Student: The target is YkzI, from Bacillaceae: MKQLMNTSLKKAGEKERTAVLRLEMDYELAVLFEAIEEKNERKMKECKQKLEKIRQELLRLKAL

The starting minibinder is: MSLFKKKVKAKLILKSAEKALKALYKDVKEEVDSIAKEAIDKVEAAKTKKEIKKAMEDFLKKIDEAIKKEPDSGKLLKEAFKRGVKKIMQ

This is the structural model for those sequences.
């Protein structure tokens, strides 16, 4: 998965960066729900870590 | 991943993209609504993952045409959408 704050994201306006992060968050939530159904603890942990990074970046952008 | 689960993820990404595009491009909000509804209907009717992929690609093409007001309009969001489609098709 690409870094959330790479150079390309920094050149986009804050509105577009917020939109990208929210789309990525929605995808990771869908993957997490699937992992829960499968009882895949490793994938659940990985998804939660990615979601926490996305949440922190959205808070920094004041988009939560 | 089952076809049903791919449809769930595809519809979620389409809804998320619709929401984002309407926030970014308010002057084409009705066009985005129509394009997203068509794509969601195609995903629901799909019988194969290839048909889901086609519906997602058609969505992106129509969105690109609808927001083509500046050379790089929505480039990062469109790239993020493409990455989501690729992950769904794996």

Tutor: All structures and binding outcomes here are computed predictions, and none has been measured.

Student: Does p.Arg83Tyr + p.Lys87Val push the binder's predicted affinity up or down?

Tutor: Far down. In the binder's fourth helix, Arg83 forms a salt bridge with target Glu24, and Lys87 rests against target Tyr27. With both swaps, the binder has no reliable placement. Losing two positive charges beside an acidic surface may be the cause, though neither swap can be blamed alone. The starting design remains the running best.

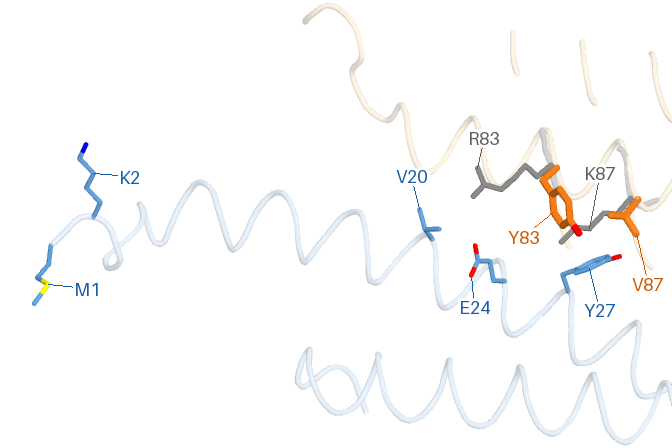
The p.Arg83Tyr + p.Lys87Val swaps, with old side chains gray, new ones orange, and target residues including Val20, Glu24 and Tyr27 blue. Each close-up shows one of several predicted models, with close polar atoms joined by dashes; the description keeps to bonds found in a majority of the models.

Student: What is the expected affinity change for the p.Lys5Val variant?

Tutor: A decrease. Lys5, in the binder's first helix, lies against target Glu34 and pairs its charge with target Glu38. Valine only grazes Glu34 and makes no salt bridge, which suggests that this position needs reach and a positive tip.

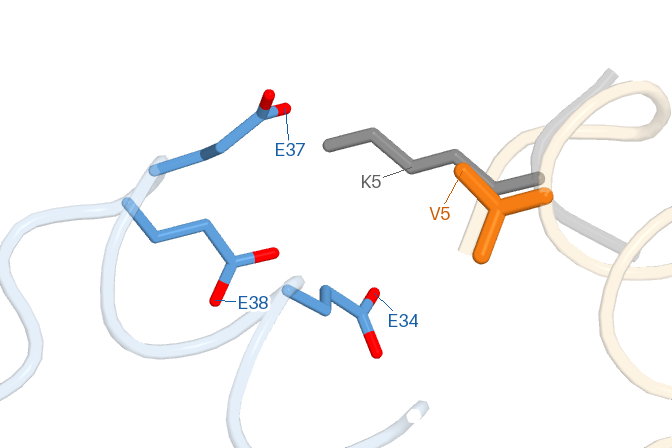
The p.Lys5Val swap beside target Glu34, Glu37 and Glu38.

Student: Would p.Lys9Glu hurt the binder's grip on the target?

Tutor: Yes, it is predicted to weaken binding greatly. Lys9, in the binder's first helix, touches target Ala30 and Val31 and forms a salt bridge with Glu34. The variant yields no trustworthy complex, probably because glutamate turns that attraction into repulsion.

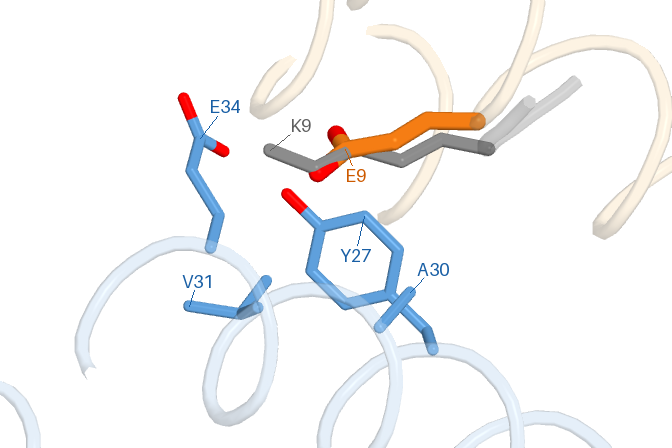
The p.Lys9Glu swap with target Tyr27, Ala30, Val31 and Glu34.

Student: Is p.Ala80Ile worse at binding the target than the running best?

Tutor: Yes, far worse in the prediction. Ala80, in the binder's fourth helix, sets its methyl group against target Val20. With isoleucine, the binding arrangement becomes uncertain. Both side chains are hydrophobic, so the likely problem is too little room for the larger one.

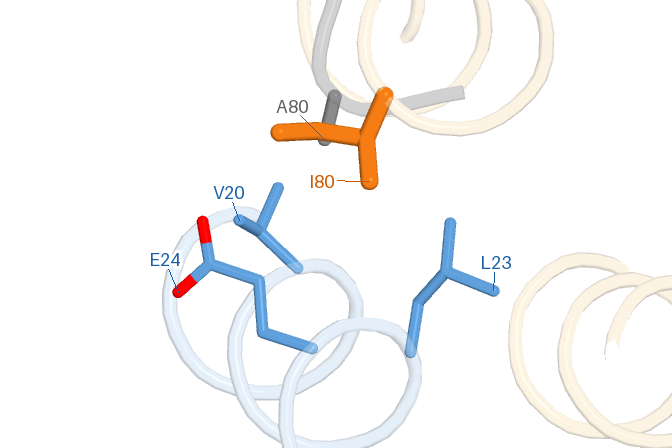
The p.Ala80Ile swap with target Val20, Leu23 and Glu24.

Student: Does p.Lys5Arg move the affinity up or down?

Tutor: Neither direction, by the prediction. Like lysine, arginine at binder position 5 touches target Glu34 and bridges to Glu38. It also lies along Glu38 and adds a salt bridge to target Glu37, without evident benefit. Either long, positive side chain seems to suit this acidic patch, and the running best keeps Lys5.

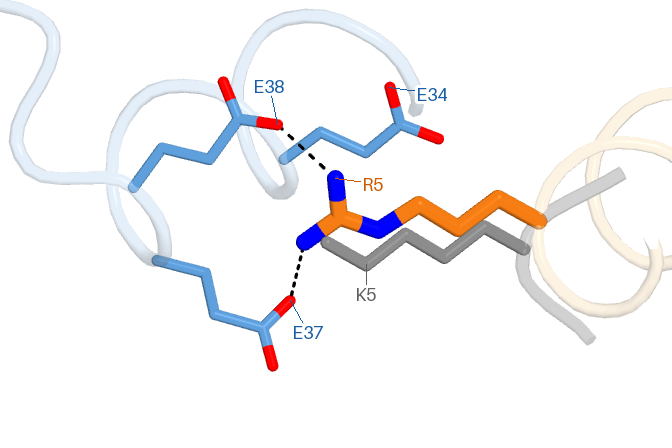
The p.Lys5Arg swap beside target Glu34, Glu37 and Glu38.

Student: What affinity change is expected for p.Leu77Glu + p.Ala80Lys?

Tutor: A large decrease. Leu77, in the binder's fourth helix, nestles against target Ala19 and Val20 and makes a backbone hydrogen bond with Glu16. Binder Ala80 also touches that valine. The variant has no dependable position on the target. Burying charges in this nonpolar patch is probably costly, but the two effects cannot be separated.

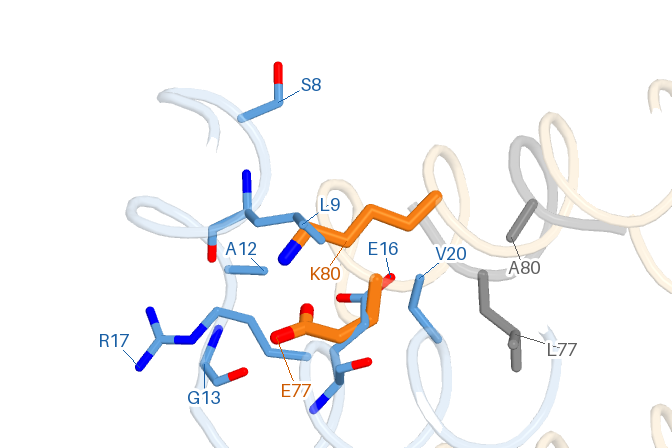
The p.Leu77Glu + p.Ala80Lys variant laid onto the earlier design's pose, with target residues including Glu16, Arg17 and Val20.

Student: Would p.Gly74Val + p.Leu77Val loosen the binder's hold?

Tutor: Yes, modelled binding is much weaker. Binder Gly74 sits in a loop and just brushes target Glu16, while binder Leu77 covers target Ala19 and Val20. No clear complex emerges after the swaps. Valine might strain the loop at 74, fall short of the target at 77, or both.

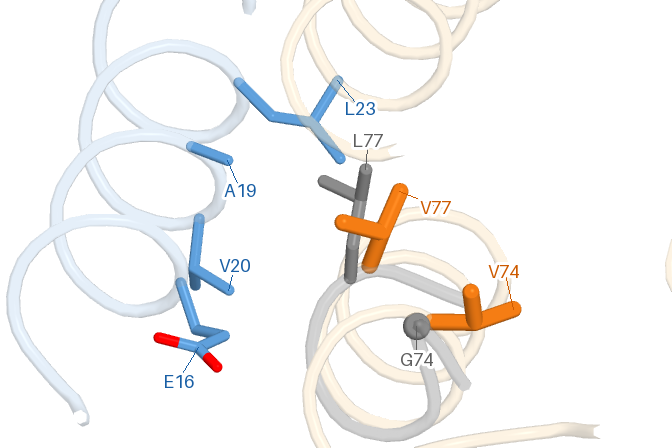
The p.Gly74Val + p.Leu77Val swaps with target Glu16, Ala19, Val20 and Leu23.

Student: Does p.Lys9Gln bind less well than the running best?

Tutor: Yes, it is predicted to be far worse. Glutamine cannot reproduce the salt bridge from binder Lys9 to target Glu34, and its shorter hydrocarbon stretch offers less to target Ala30 and Val31. Its own contacts are too uncertain to read. Since glutamine is neutral, simply avoiding repulsion here appears insufficient.

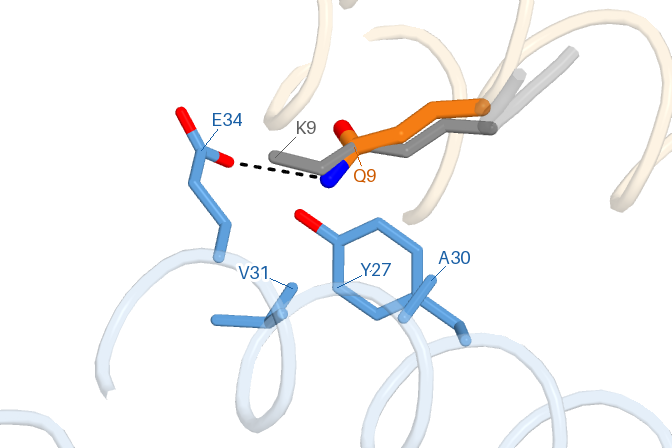
The p.Lys9Gln swap with target Tyr27, Ala30, Val31 and Glu34.

Student: Which way does p.Leu77Asn push the predicted affinity?

Tutor: Sharply down. Binder Leu77 supplies a hydrophobic surface to target Ala19 and Val20, and with polar asparagine the binder finds no convincing fit. This swap comes alone, so position 77 matters in itself. Asparagine could in principle keep the backbone hydrogen bond to target Glu16, which points to side-chain packing as the loss.

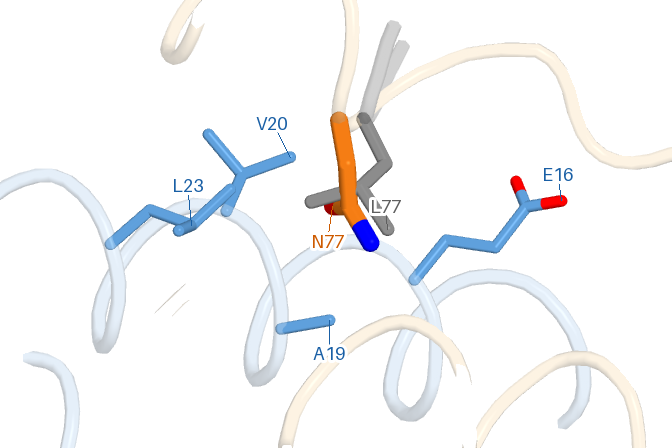
The p.Leu77Asn swap with target Glu16, Ala19, Val20 and Leu23.

Student: What is the expected affinity change for p.Ala80Val?

Tutor: A large decrease. The contact between binder Ala80 and target Val20 gives way to an ill-defined complex. Valine is smaller than isoleucine, but both branch next to the backbone and favor helices less than alanine. Even modest branched bulk seems too much here.

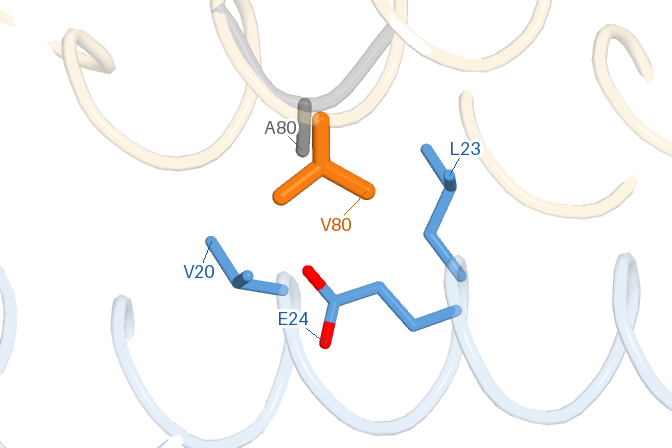
The p.Ala80Val variant laid onto the earlier design's pose, with target Val20, Leu23 and Glu24.

Student: Would p.Ser16Ile + p.Gly74His hurt the binder's grip?

Tutor: Yes, predicted binding falls steeply. Ser16, in the binder's first helix, fits against target Leu23 and Asp26 and hydrogen-bonds to the aspartate. Isoleucine is bulkier and lacks the hydroxyl, while histidine replaces the binder's flexible loop glycine near target Glu16. The variant cannot be placed reliably, and either swap could be responsible.

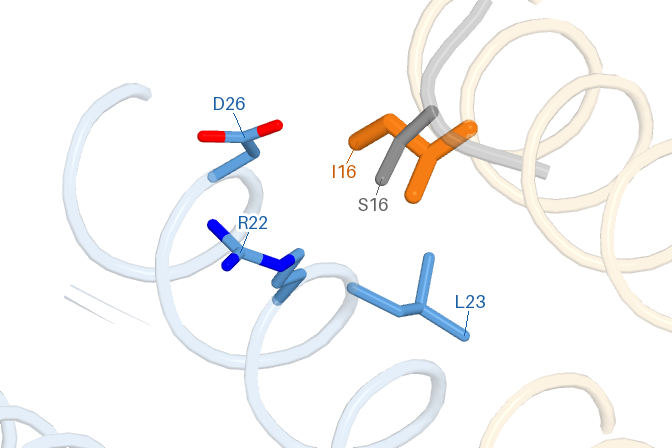
The p.Ser16Ile swap with target Arg22, Leu23 and Asp26.

Student: Is p.Leu12Phe + p.Gly74Asn worse than the running best?

Tutor: Yes, its computed binding is far worse. Leu12, in the binder's first helix, leans on target Asp26, and the variant leaves no credible interface to inspect. The aromatic ring may crowd that spot, or the binder's loop may need glycine. With both changed, the cause stays open.

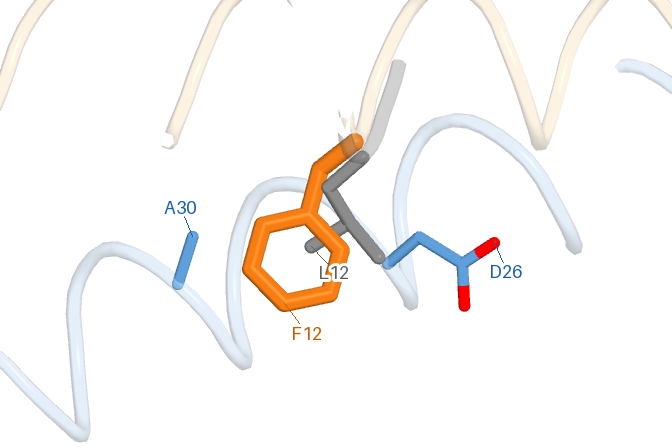
The p.Leu12Phe swap with target Asp26 and Ala30.

Student: Does p.Lys9Met send the affinity up or down?

Tutor: Down, in the prediction. Methionine keeps the contact with target Ala30 and reaches Tyr27, but gives up Val31 and the salt bridge to Glu34. Binder Lys5 also stops resting on that glutamate. The drop is smaller than with glutamate or glutamine at binder position 9, suggesting that lysine contributes through both its nonpolar stem and its charge.

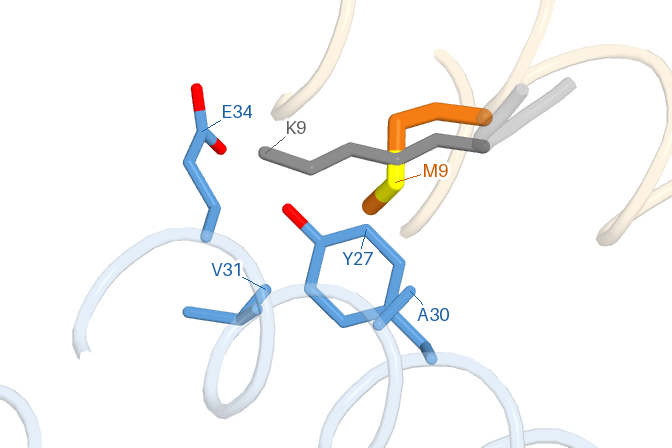
The p.Lys9Met swap with target Tyr27, Ala30, Val31 and Glu34.

Student: What change in affinity is expected from p.Ser16Asp?

Tutor: A large decrease. Binder Ser16 hydrogen-bonds to target Asp26, whereas aspartate would bring a second negative charge into that space. Repulsion is a reasonable inference, although the variant's placement is too doubtful to show it. The starting design is still the running best.

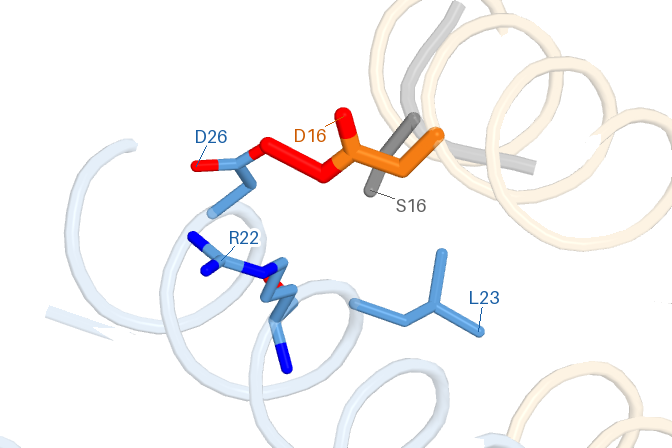
The p.Ser16Asp swap with target Arg22, Leu23 and Asp26.

Student: Would p.Ala23Phe weaken the binder's hold?

Tutor: No, it is predicted to improve it. Ala23, in the binder's first helix, has no consistent contact with the target. Phenylalanine reaches target Lys15 and Thr18, probably covering their nonpolar portions with its ring and extending the interface. Elsewhere, binder Leu24 gains contact with target Ala19, while binder Lys9 loses target Ala30. This variant becomes the running best.

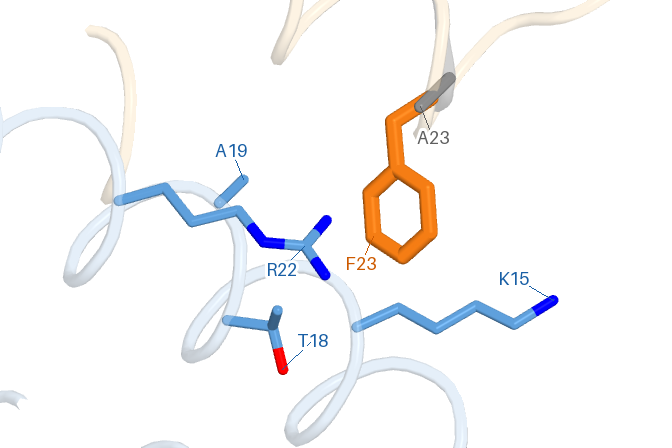
The p.Ala23Phe swap with target Lys15, Thr18, Ala19 and Arg22.

Student: Is p.Leu12Val + p.Leu76Glu worse at binding than that running best?

Tutor: No, it is predicted to be far better. Binder Val12 retains leucine's contact with target Asp26 and adds Ala30. In the binder's fourth helix, Glu76 keeps leucine's packing and backbone hydrogen bond with target Glu16, and adds contact with Val20 and a salt bridge to Arg17. That bridge may offset the like charge of nearby Glu16. Binder Lys9 also gains target Tyr27, while binder Lys5 loses a salt bridge it had with target Glu34. The credit cannot be divided, and both swaps join Phe23 in the running best.

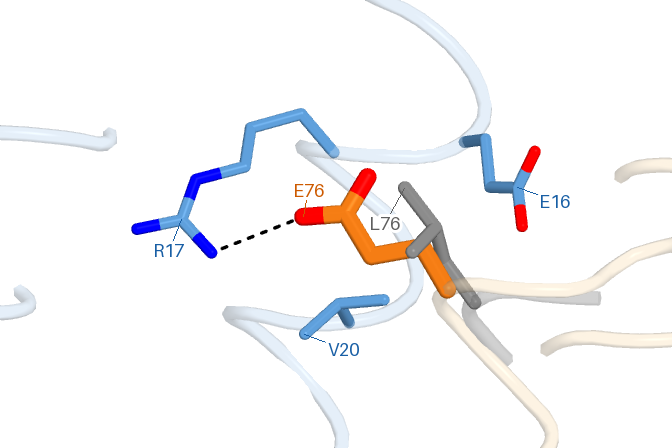
The p.Leu76Glu swap with target Glu16, Arg17 and Val20.

Student: Does p.Lys19Arg + p.Lys87Arg push the predicted affinity up or down?

Tutor: Neither direction, it seems. At position 19 in the binder's first helix, either residue bridges to target Asp26. Binder Arg87 stays against target Tyr27 and adds a salt bridge to Glu28, but approaches the target's positive Lys50. Binder Ile88 gains target Tyr27, while binder Ala80 loses target Val20. These gains and losses may cancel, and the running best keeps both lysines.

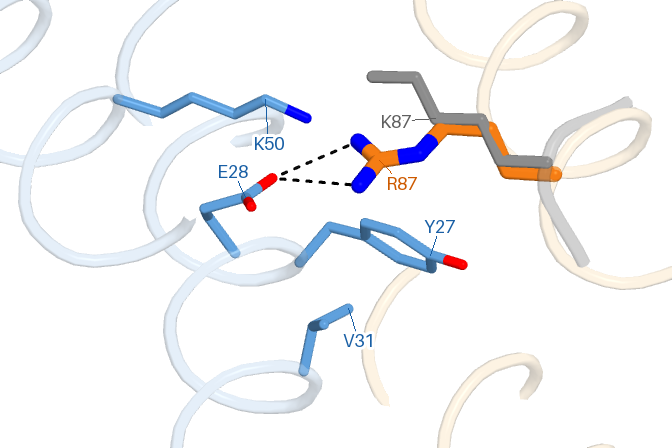
The p.Lys87Arg swap with target Tyr27, Glu28, Val31 and Lys50.

Student: What is the expected affinity change for p.Glu76Val?

Tutor: A decrease. Valine preserves the backbone hydrogen bond to target Glu16 and the contacts with Glu16 and Val20, but loses the salt bridge to Arg17. Binder Phe23 also loses a backbone hydrogen bond to target Lys15. The charge pair appears to be worth more than relief from the nearby like charge, so binder Glu76 stays.

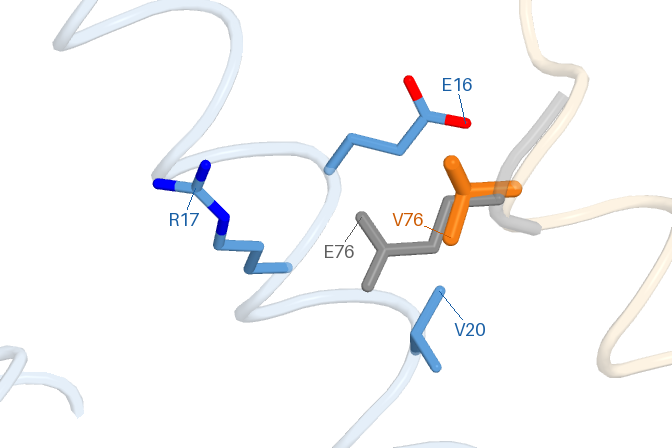
The p.Glu76Val swap with target Glu16, Arg17 and Val20.

Student: Which design is best overall?

Tutor: The one carrying p.Leu12Val + p.Ala23Phe + p.Leu76Glu, which has a confidently modelled interface and is predicted to bind far better than the start. Its sequence is: MSLFKKKVKAKVILKSAEKALKFLYKDVKEEVDSIAKEAIDKVEAAKTKKEIKKAMEDFLKKIDEAIKKEPDSGKELKEAFKRGVKKIMQ

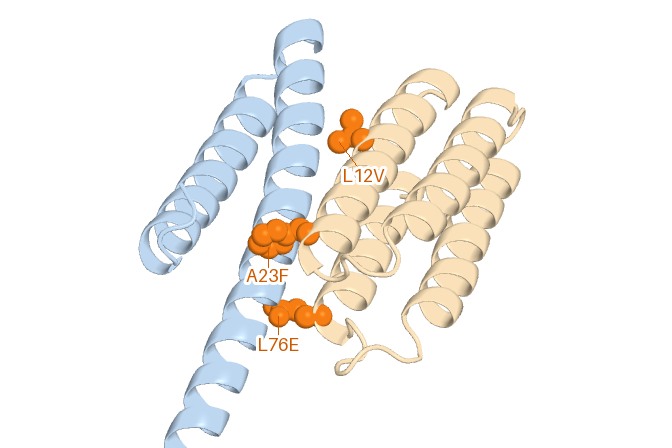
The whole final complex, with the target pale blue, the binder pale orange, and side chains that differ from the start as orange spheres.

Student: What does this target want from a binder?

Tutor: The predictions favor a binder whose first and fourth helices match the charges along a largely acidic helical face. Long, positive side chains suit that face: lysine or arginine at binder position 5 for target Glu38, and Lys9 for target Glu34. Binder Lys19 and Arg83 pair with target Asp26 and Glu24, though their separate worth is untested. Near target Arg17 the preference reverses, favoring glutamate at binder position 76.

They also favor closely fitted packing. Binder Leu77 and the small Ala80 meet target Val20, binder Ile13 and Lys87 meet target Tyr27, and binder Ser16 offers a small hydroxyl to target Asp26. An aromatic ring at binder position 23 extends the interface to target Lys15, and binder Val12 is favored at least alongside Glu76.

On the binder, the predictions argue against removing the positive charge at 5 or 9, placing an acid at 9 or 16, making 77 polar, or adding branched bulk at 80. Keeping Gly74 is prudent, since every variant replacing it fares far worse, although each also carries another swap.